Engineer: This site on bacterial adenylosuccinate synthetase mixes hydrophobic side chains, a strand with backbone groups to pair, and arginine-bearing loops. How does a nanobody satisfy all three?

The target sequence is: MGEGPFPTEIKDSLGEKIREKGGEYGATTGRPRRCGWLDMVALRYAARINGFSGIVLTKLDILDDLDKIKICTAYRFEGKLYEEFPKELSILEKCEPVYEEVRGWKENTSGIKSFEKLPSAAQAYIKEIERMLNVKVRIISSGQKRDELIMRGEIF

The starting nanobody is: QVQLQESGGGLVQAGGSLRLSCAASGRTSDINATGWFRQAPGKEREFVAAILSAGGITKYVDSVKGRFTISRDNSKNTVYLEMNSLKPEDTAVYYCGANDLQLFIIGSQLSYGYWGQGTQVTVSS

Predicted structure:
């Protein structure tokens, strides 16, 4: 998400902690970046346009310290639910996200190289994403080392 | 937070080759994927190729497989697109995009939040 509407943006102190952990990998430029909860409305649209392309999940470890993780499953605007990505920018600018919550894992996932070794709650988070998208998460990375990947098939 | 600069475009005859460069600066360690997209006159921007920072995994649109190669030089924070066997239909402005999202679809332009200014590639018949 660049500079446009970001319905699931996290603007509070939790967002600051997530941005700081993500920044541990990066340069010290210091500018705040926007972060947010996973937006299934937007991601379903992107997945539909690209066919059966797989999903990439990076930096799983930035979620390791969370008790709860939110997934946006719809937008609410003027009393109506939008489960499909709206074409009108005004809806994106004014809508409120509707969240499903899943359990966090409160465990270190850095360097794990197989899906089955992830904490059960992390596996469940990823499977919930796959269920909602009807597309497999093909690549998962966790930790700072670029060769620490979980491969779950080809990205085609 | 991330700045991208493309270079290497130009005019080339069909069957020829070019190498595009995408130099990144700023918070480059935040980049999770770098992609090349192109836009021909009157058309939408379309995916060409991408490379993940993690593991160097690559993806190409079918029309360029076997002709284009994407690669990364980590010491220069630069991603290259080597384009061989160029065809007139490859004529477009080529854009470099960068992704700092945790969860994304590698071939979707919606996954890329930072863009360069583009470099023109013209393939004459």
């Amino acid at each position: 998400m660049g500079e446009g509407p970001f319905p699931t943006e996290i603007k509070d102190s939790l967002g600051e902690k997530i941005r700081e952990k993500g920044g541990e990998y990066g340069a010290t430029t210091g500018r705040p970046r926007r972060c947010g909860w996973l937006d299934m409305v937007a991601l379903r649209y992107a997945a539909r346009i690209n066919g059966f392309s797989g999903i990439v999940l990076t930096k799983l470890d930035i979620l390791d310290d969370l008790d709860k993780i939110k997934i946006c499953t719809a937008y609410r605007f003027e009393g109506k639910l939008y489960e499909e990505f709206p074409k009108e920018l005004s809806i994106l600018e004014k809508c409120e996200p509707v969240y499903e919550e899943v359990r966090g894992w409160k465990e270190n996932t850095s360097g794990i190289k197989s899906f089955e070794k992830l904490p059960s709650a992390a596996q469940a988070y990823i499977k919930e994403i796959e269920r909602m998208l009807n597309v497999k998460v093909r690549i998962i990375s966790s930790g700072q080392k670029r060769d620490e990947l979980i491969m779950r098939g080809e990205i085609f | 937070q991330v700045q991208l600069q493309e270079s290497g475009g130009g005019l080339v005859q069909a069957g020829g080759s070019l190498r595009l460069s995408c130099a990144a600066s700023g918070r480059t360690s935040d980049i999770n994927a770098t992609g090349w997209f192109r836009q021909a006159p009157g058309k939408e921007r379309e995916f060409v190729a991408a490379i993940l920072s993690a593991g160097g995994i690559t993806k190409y649109v079918d029309s360029v497989k076997g002709r284009f190669t994407i690669s990364r030089d980590n010491s220069k924070n630069t991603v290259y697109l080597e384009m061989n066997s160029l065809k007139p239909e490859d004529t477009a402005v080529y854009y470099c995009g960068a992704n700092d999202l945790q969860l994304f679809i590698i071939g979707s332009q919606l996954s890329y939040g930072y863009w360069g200014q583009g470099t023109q590639v013209t393939v004459s018949s």

Analyst: Its CDR3 pairs with the target strand at Val56 and Thr58, CDR2 lies against target Ile139, and binder Asp30 forms a salt bridge with target Arg33. Numbering is sequential along each chain, not an antibody scheme. Every structure and outcome here is a model's prediction, with nothing measured in a lab.

Engineer: Taking the best design so far as the reference, what do L103T and I106P do in CDR3?

Analyst: The mutant is predicted to bind better and becomes the reference. Binder Leu103 reaches target Leu38, Leu43, Ile55, Leu57 and Ile129, whereas threonine keeps only Leu38. Pro106 rests on target Val56, which isoleucine only grazes, and binder Ser108 gains a hydrogen bond to the target's Ala46 backbone. Proline may stiffen the loop, but this pair cannot apportion the credit.

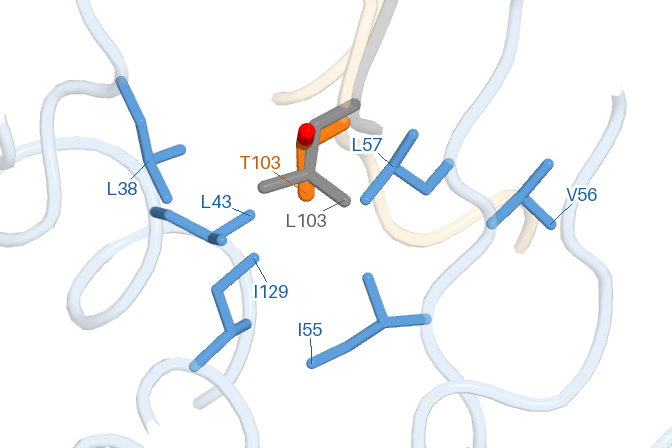
L103T near target Leu38, Leu43 and Ile55, with the old side chain gray, the new one orange and target residues blue. These views use one predicted model apiece and draw its polar contacts as dashes; the discussion ignores those that don't recur across predictions.

Engineer: What about L52I, in CDR2?

Analyst: Predicted affinity rises, so Ile52 is carried forward. It keeps target Val56 and gives up Ile139, while binder Ile105 gains target Ile55 and binder Gly107 hydrogen-bonds to target Ser53. Branching nearer the backbone may help the neighboring CDR3 settle.

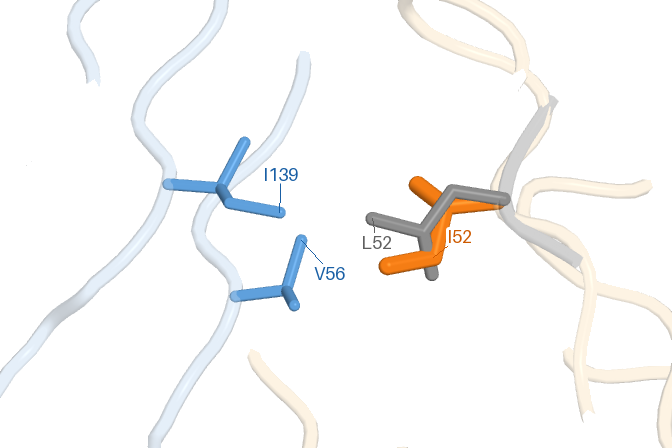
L52I with target Val56 and Ile139.

Engineer: And A54V with G56I, in the same loop?

Analyst: The pair is predicted to be neutral, and the reference stays. Binder Val54 packs against target Ser141 and Leu149, and Ile56 against target Arg146, where the smaller originals hardly reach. There seems to be room for bulk, but little reward.

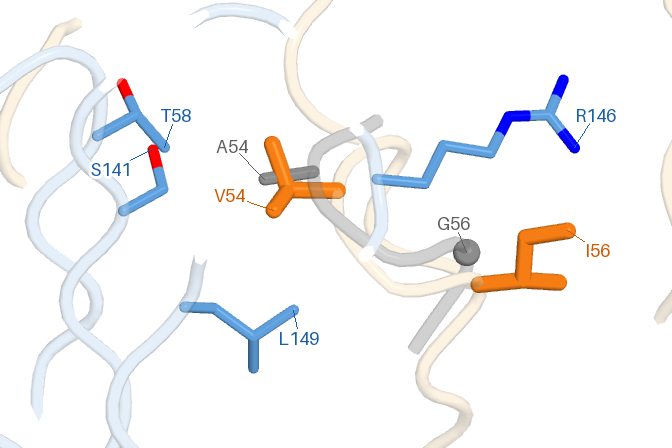
A54V and G56I with target Ser141, Arg146 and Leu149.

Engineer: How does F104L, in CDR3, fare?

Analyst: It is much less likely to bind, by the model. Leucine keeps the backbone pairing and packing with target Val56 but loses Thr58, and binder residues 105 to 107 also shed contacts. The broad ring probably covers the strand in a way leucine cannot.

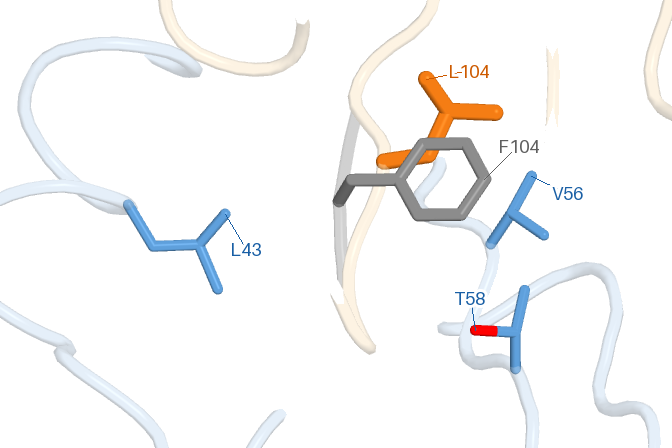
F104L with target Leu43, Val56 and Thr58.

Engineer: Suppose we take Q102S and T103S together.

Analyst: That mutant is predicted to bind far worse, with no reliable placement on the target. In the reference, binder Gln102 hydrogen-bonds to the backbone of target Thr58 and Lys59, and Thr103 touches target Leu38. Serine lacks glutamine's reach and threonine's methyl, and either loss could matter.

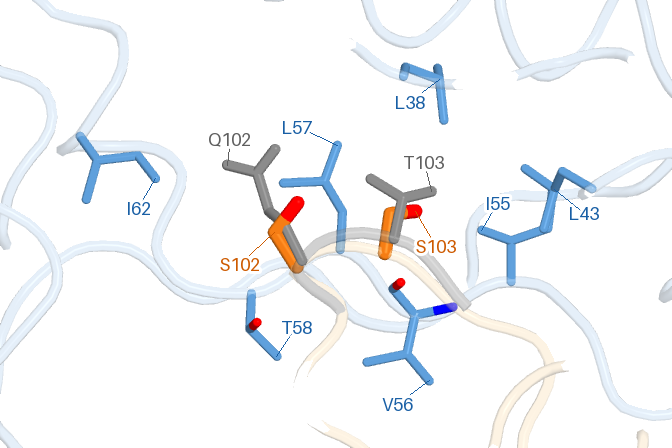
Q102S and T103S laid onto the earlier design's pose, with target Leu38, Leu57 and Thr58.

Engineer: What does L101Y do, just before them?

Analyst: It is predicted to be deleterious. Leucine and tyrosine both lie against target Met1, so the contacts do not explain the drop.

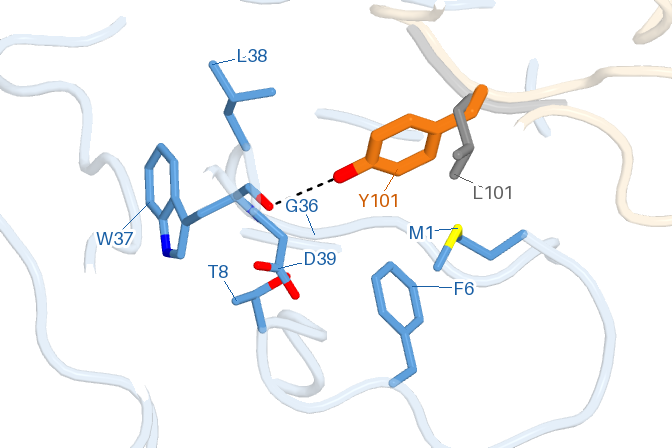
L101Y with target Met1, Phe6 and Trp37.

Engineer: And P106K?

Analyst: Predicted affinity falls sharply, and the model finds no convincing pose. Lysine replaces a rigid ring on target Val56 with a flexible, charged chain, plausibly compromising both loop shape and hydrophobic contact.

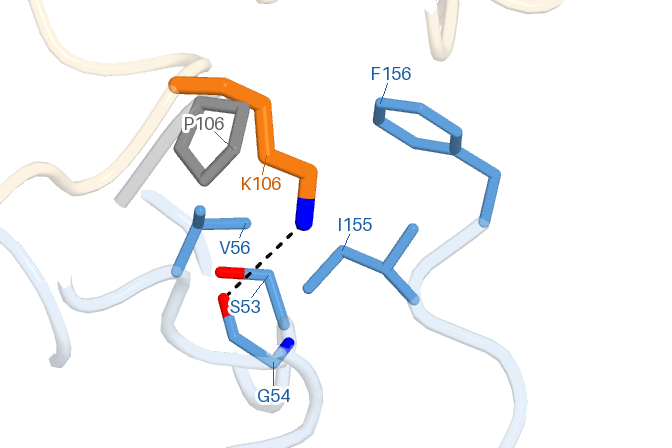
P106K with target Ser53, Gly54 and Val56.

Engineer: What happens with T103L, restoring the starting residue?

Analyst: It is predicted to bind worse, which credits threonine on its own. Leucine regains its hydrophobic partners, but binder Ile105 loses target Ile55, and binder Gly107 loses its hydrogen bonds to target Asn50 and Ser53. Filling this pocket appears to unseat the residues that follow.

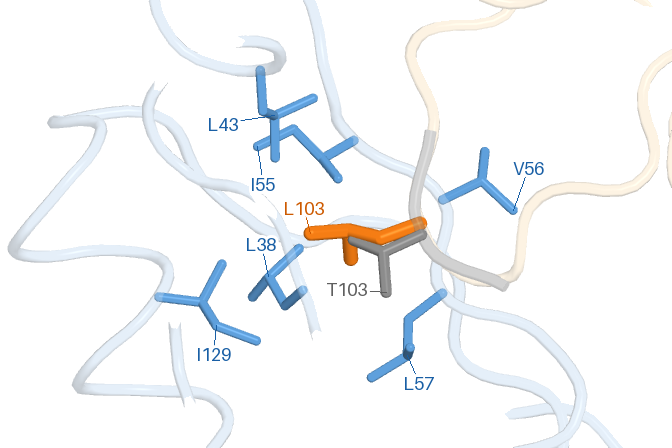
T103L with target Leu38, Leu43, Ile55, Leu57 and Ile129.

Engineer: Further along CDR3, what of S111N?

Analyst: It is predicted to bind about as well, and is not kept. Both side chains merely brush the target helix near Ala46. Binder Asp100 gains a hydrogen bond to target Arg33 while other CDR3 contacts slip, perhaps an even trade.

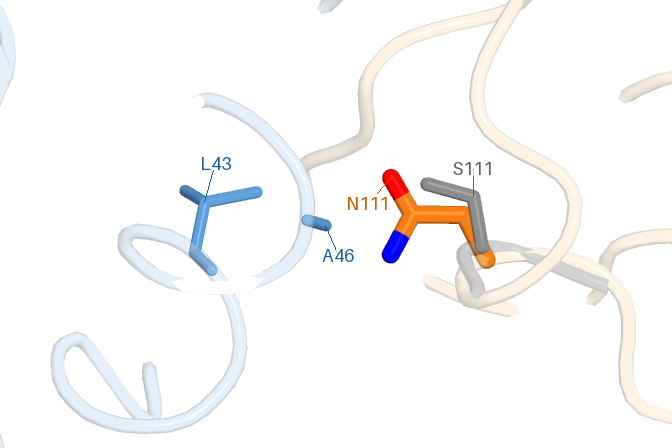
S111N with target Leu43 and Ala46.

Engineer: How about L101A with F104G?

Analyst: The pair is predicted to destabilize the complex greatly. The pose shifts, binder Ala101 loses target Met1, and Gly104 retains only its backbone pairing with target Val56. Their shares cannot be separated, but the result agrees with F104L: pairing alone seems insufficient.

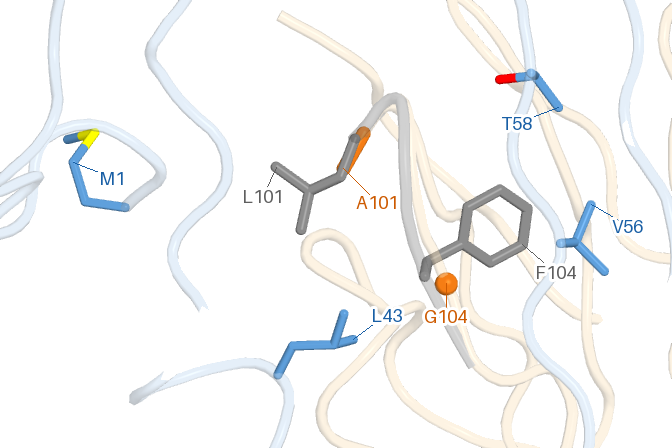
L101A and F104G with target Met1, Val56 and Thr58.

Engineer: Back in CDR2, what does I52M do?

Analyst: The mutant is less likely to bind, by the model. Methionine only skims target Val56 and Ile139, whereas isoleucine sits against Val56. With leucine also behind, a compact, beta-branched shape seems to suit this spot.

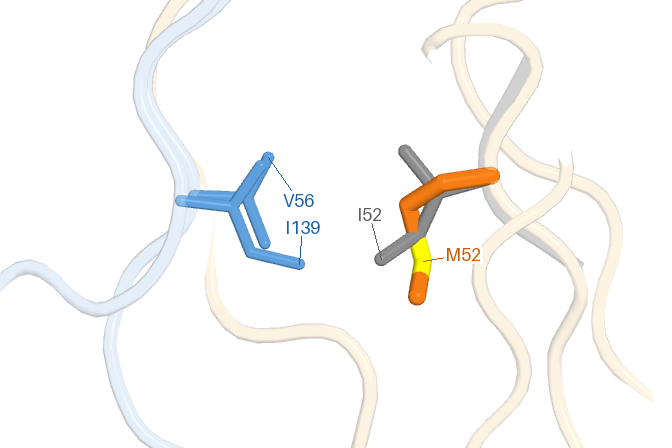
I52M with target Val56 and Ile139.

Engineer: And G107P with S108A, in CDR3?

Analyst: Predicted affinity drops steeply, leaving no dependable pose. Binder Gly107 normally hydrogen-bonds through its backbone to target Asn50 and Ser53, and Ser108 to the target's Ala46 backbone. Proline has no amide hydrogen and restricts the turn, while alanine has no hydroxyl, so either could be responsible.

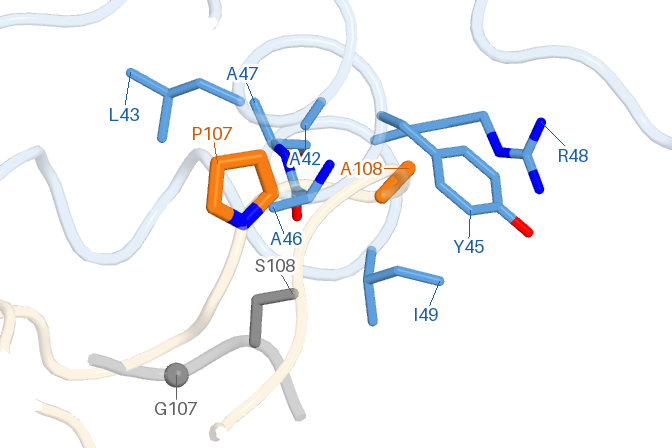
G107P and S108A laid onto the earlier design's pose, with target Tyr45, Ala46 and Ile49.

Engineer: What follows from G55H and I57R, in CDR2?

Analyst: They are predicted to be strongly deleterious, and the binder cannot be placed with confidence. In the reference, binder Gly55 pairs with the backbone of target Arg146, and Ile57 lies on target Ile139, Leu149 and Met151. Histidine may crowd the turn, or arginine may bring charge onto that nonpolar patch.

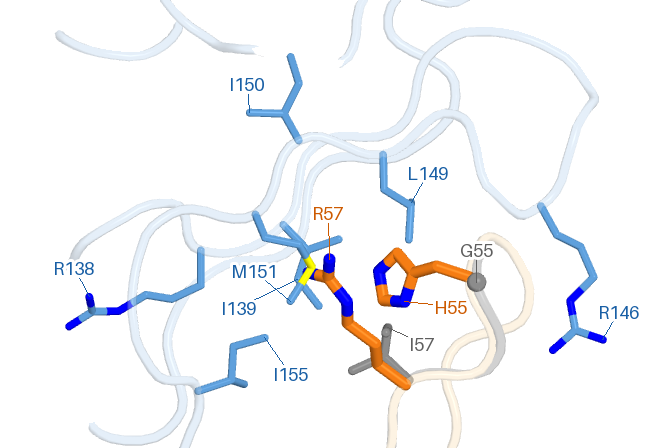
G55H and I57R laid onto the earlier design's pose, with target Ile139, Arg146, Leu149 and Met151.

Engineer: How does T103F compare?

Analyst: It is predicted to bind worse. The ring keeps target Leu38 and adds Ile55, Leu57, Tyr125 and Ile129, yet binder Ile105 and Gly107 lose the same contacts as with leucine. The repetition suggests that bulk here costs the loop more than it earns.

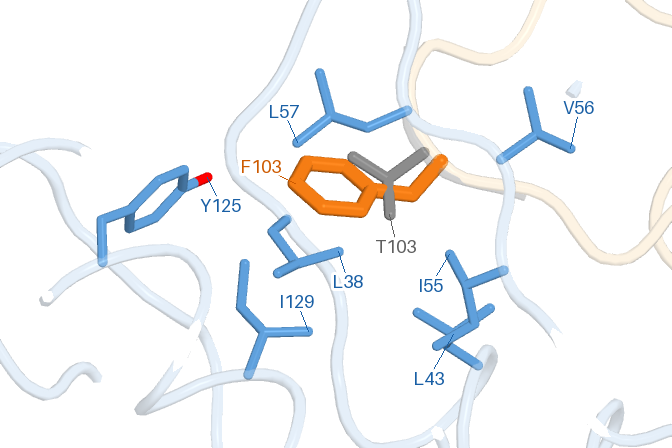
T103F with target Leu38, Ile55, Leu57, Tyr125 and Ile129.

Engineer: In CDR1, what about N32K?

Analyst: The change is predicted to destabilize the complex severely. Asparagine sits lightly by target Thr58 and Lys59, while lysine brings positive charge close to target Arg33 and Lys59. Repulsion is the likely cause, and binder Gln102 and Phe104 also lose packing on the strand.

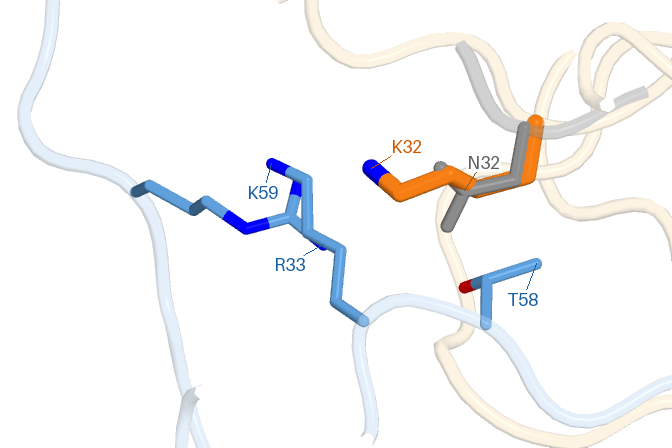
N32K with target Arg33, Thr58 and Lys59.

Engineer: And P106S, in CDR3?

Analyst: It is far less likely to bind, by the model, and no trustworthy pose emerges. Serine is small and uncharged, so size and charge alone cannot account for both this and P106K. Both remove proline's backbone constraint and its nonpolar ring against target Val56.

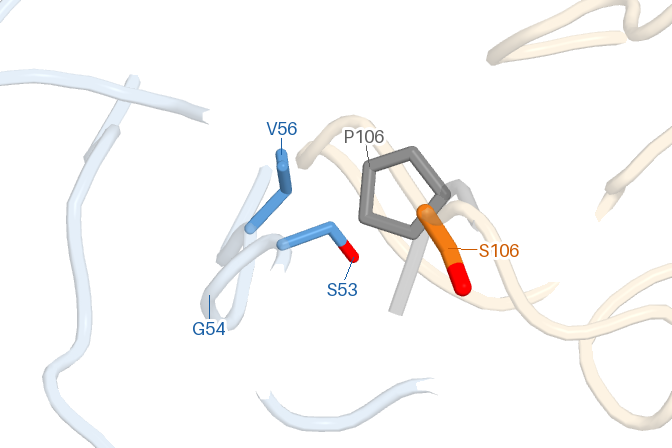
P106S laid onto the earlier design's pose, with target Ser53, Gly54 and Val56.

Engineer: What does Q102H do?

Analyst: Predicted affinity falls a long way. Histidine keeps the backbone pairing with target Thr58 and hydrogen-bonds to that residue, but loses glutamine's side-chain bonds to the Thr58 and Lys59 backbone and its packing on Leu57. A stiff ring apparently cannot match the flexible amide's geometry.

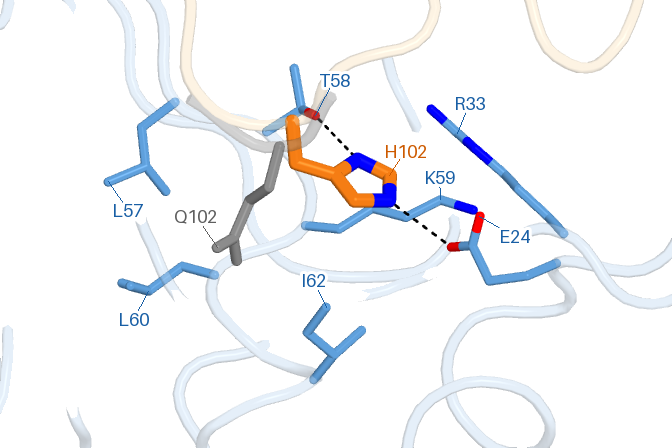
Q102H with target Leu57, Thr58 and Lys59.

Engineer: And L110A, later in CDR3?

Analyst: It is predicted to be beneficial and becomes the reference. Alanine keeps target Tyr45 and Ala46 but gives up Ile49. Binder Ser108 now packs against target Asn50, although binder Gly55 loses its bond to target Arg146. The smaller side chain may let the loop sit closer to the helix.

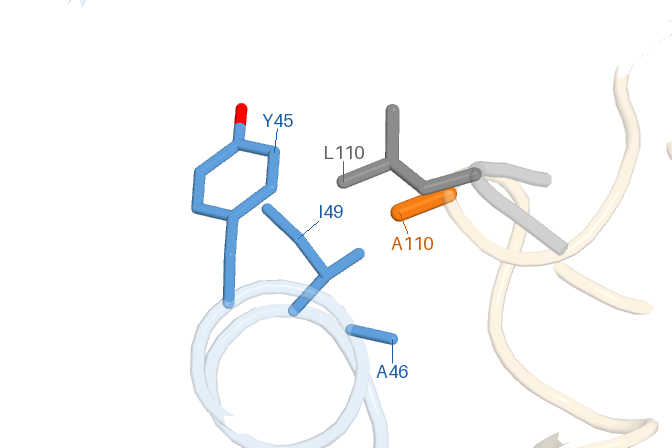
L110A with target Tyr45, Ala46 and Ile49.

Engineer: Which design comes out best overall?

Analyst: The one carrying L52I, L103T, I106P and L110A. It is predicted to bind far better than the start, with a confidently modelled interface.

Its sequence is: QVQLQESGGGLVQAGGSLRLSCAASGRTSDINATGWFRQAPGKEREFVAAIISAGGITKYVDSVKGRFTISRDNSKNTVYLEMNSLKPEDTAVYYCGANDLQTFIPGSQASYGYWGQGTQVTVSS

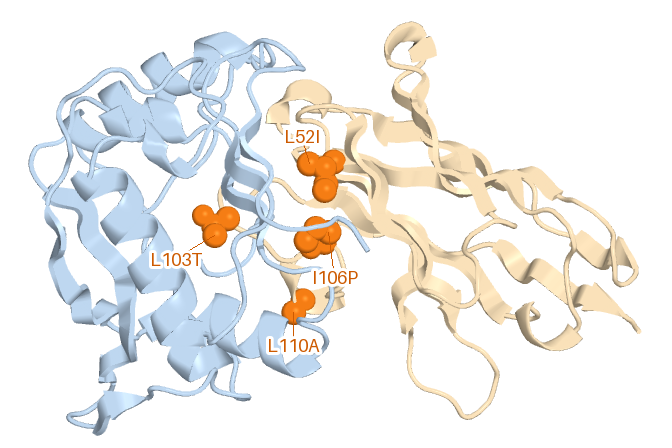
The whole final complex, with the target pale blue, the binder pale orange and side chains that differ from the start as orange spheres.

Engineer: So what does this target want from a binder?

Analyst: The predictions favor a CDR3 paired with the target strand from Val56 to Thr58. On the binder, that means glutamine's amide at 102, phenylalanine's ring at 104 and proline at 106, with small threonine at 103 apparently leaving Ile105 and Gly107 well seated. Gly107 and Ser108 supply hydrogen bonds, though they are only changed together. Position 101 prefers leucine to tyrosine, and 110 prefers alanine to leucine. In CDR2, the predictions favor isoleucine at 52, and the best design keeps hydrophobic Ile57 against target Ile139 and Leu149.

Avoid positive charge at binder position 32, bulk at 103, and trimming Phe104 or swapping Pro106 for a flexible polar residue. Extra contacts at 54 and 56 bring no predicted gain, and at 103 and 110 the side chain that touches less of the target is predicted to bind better.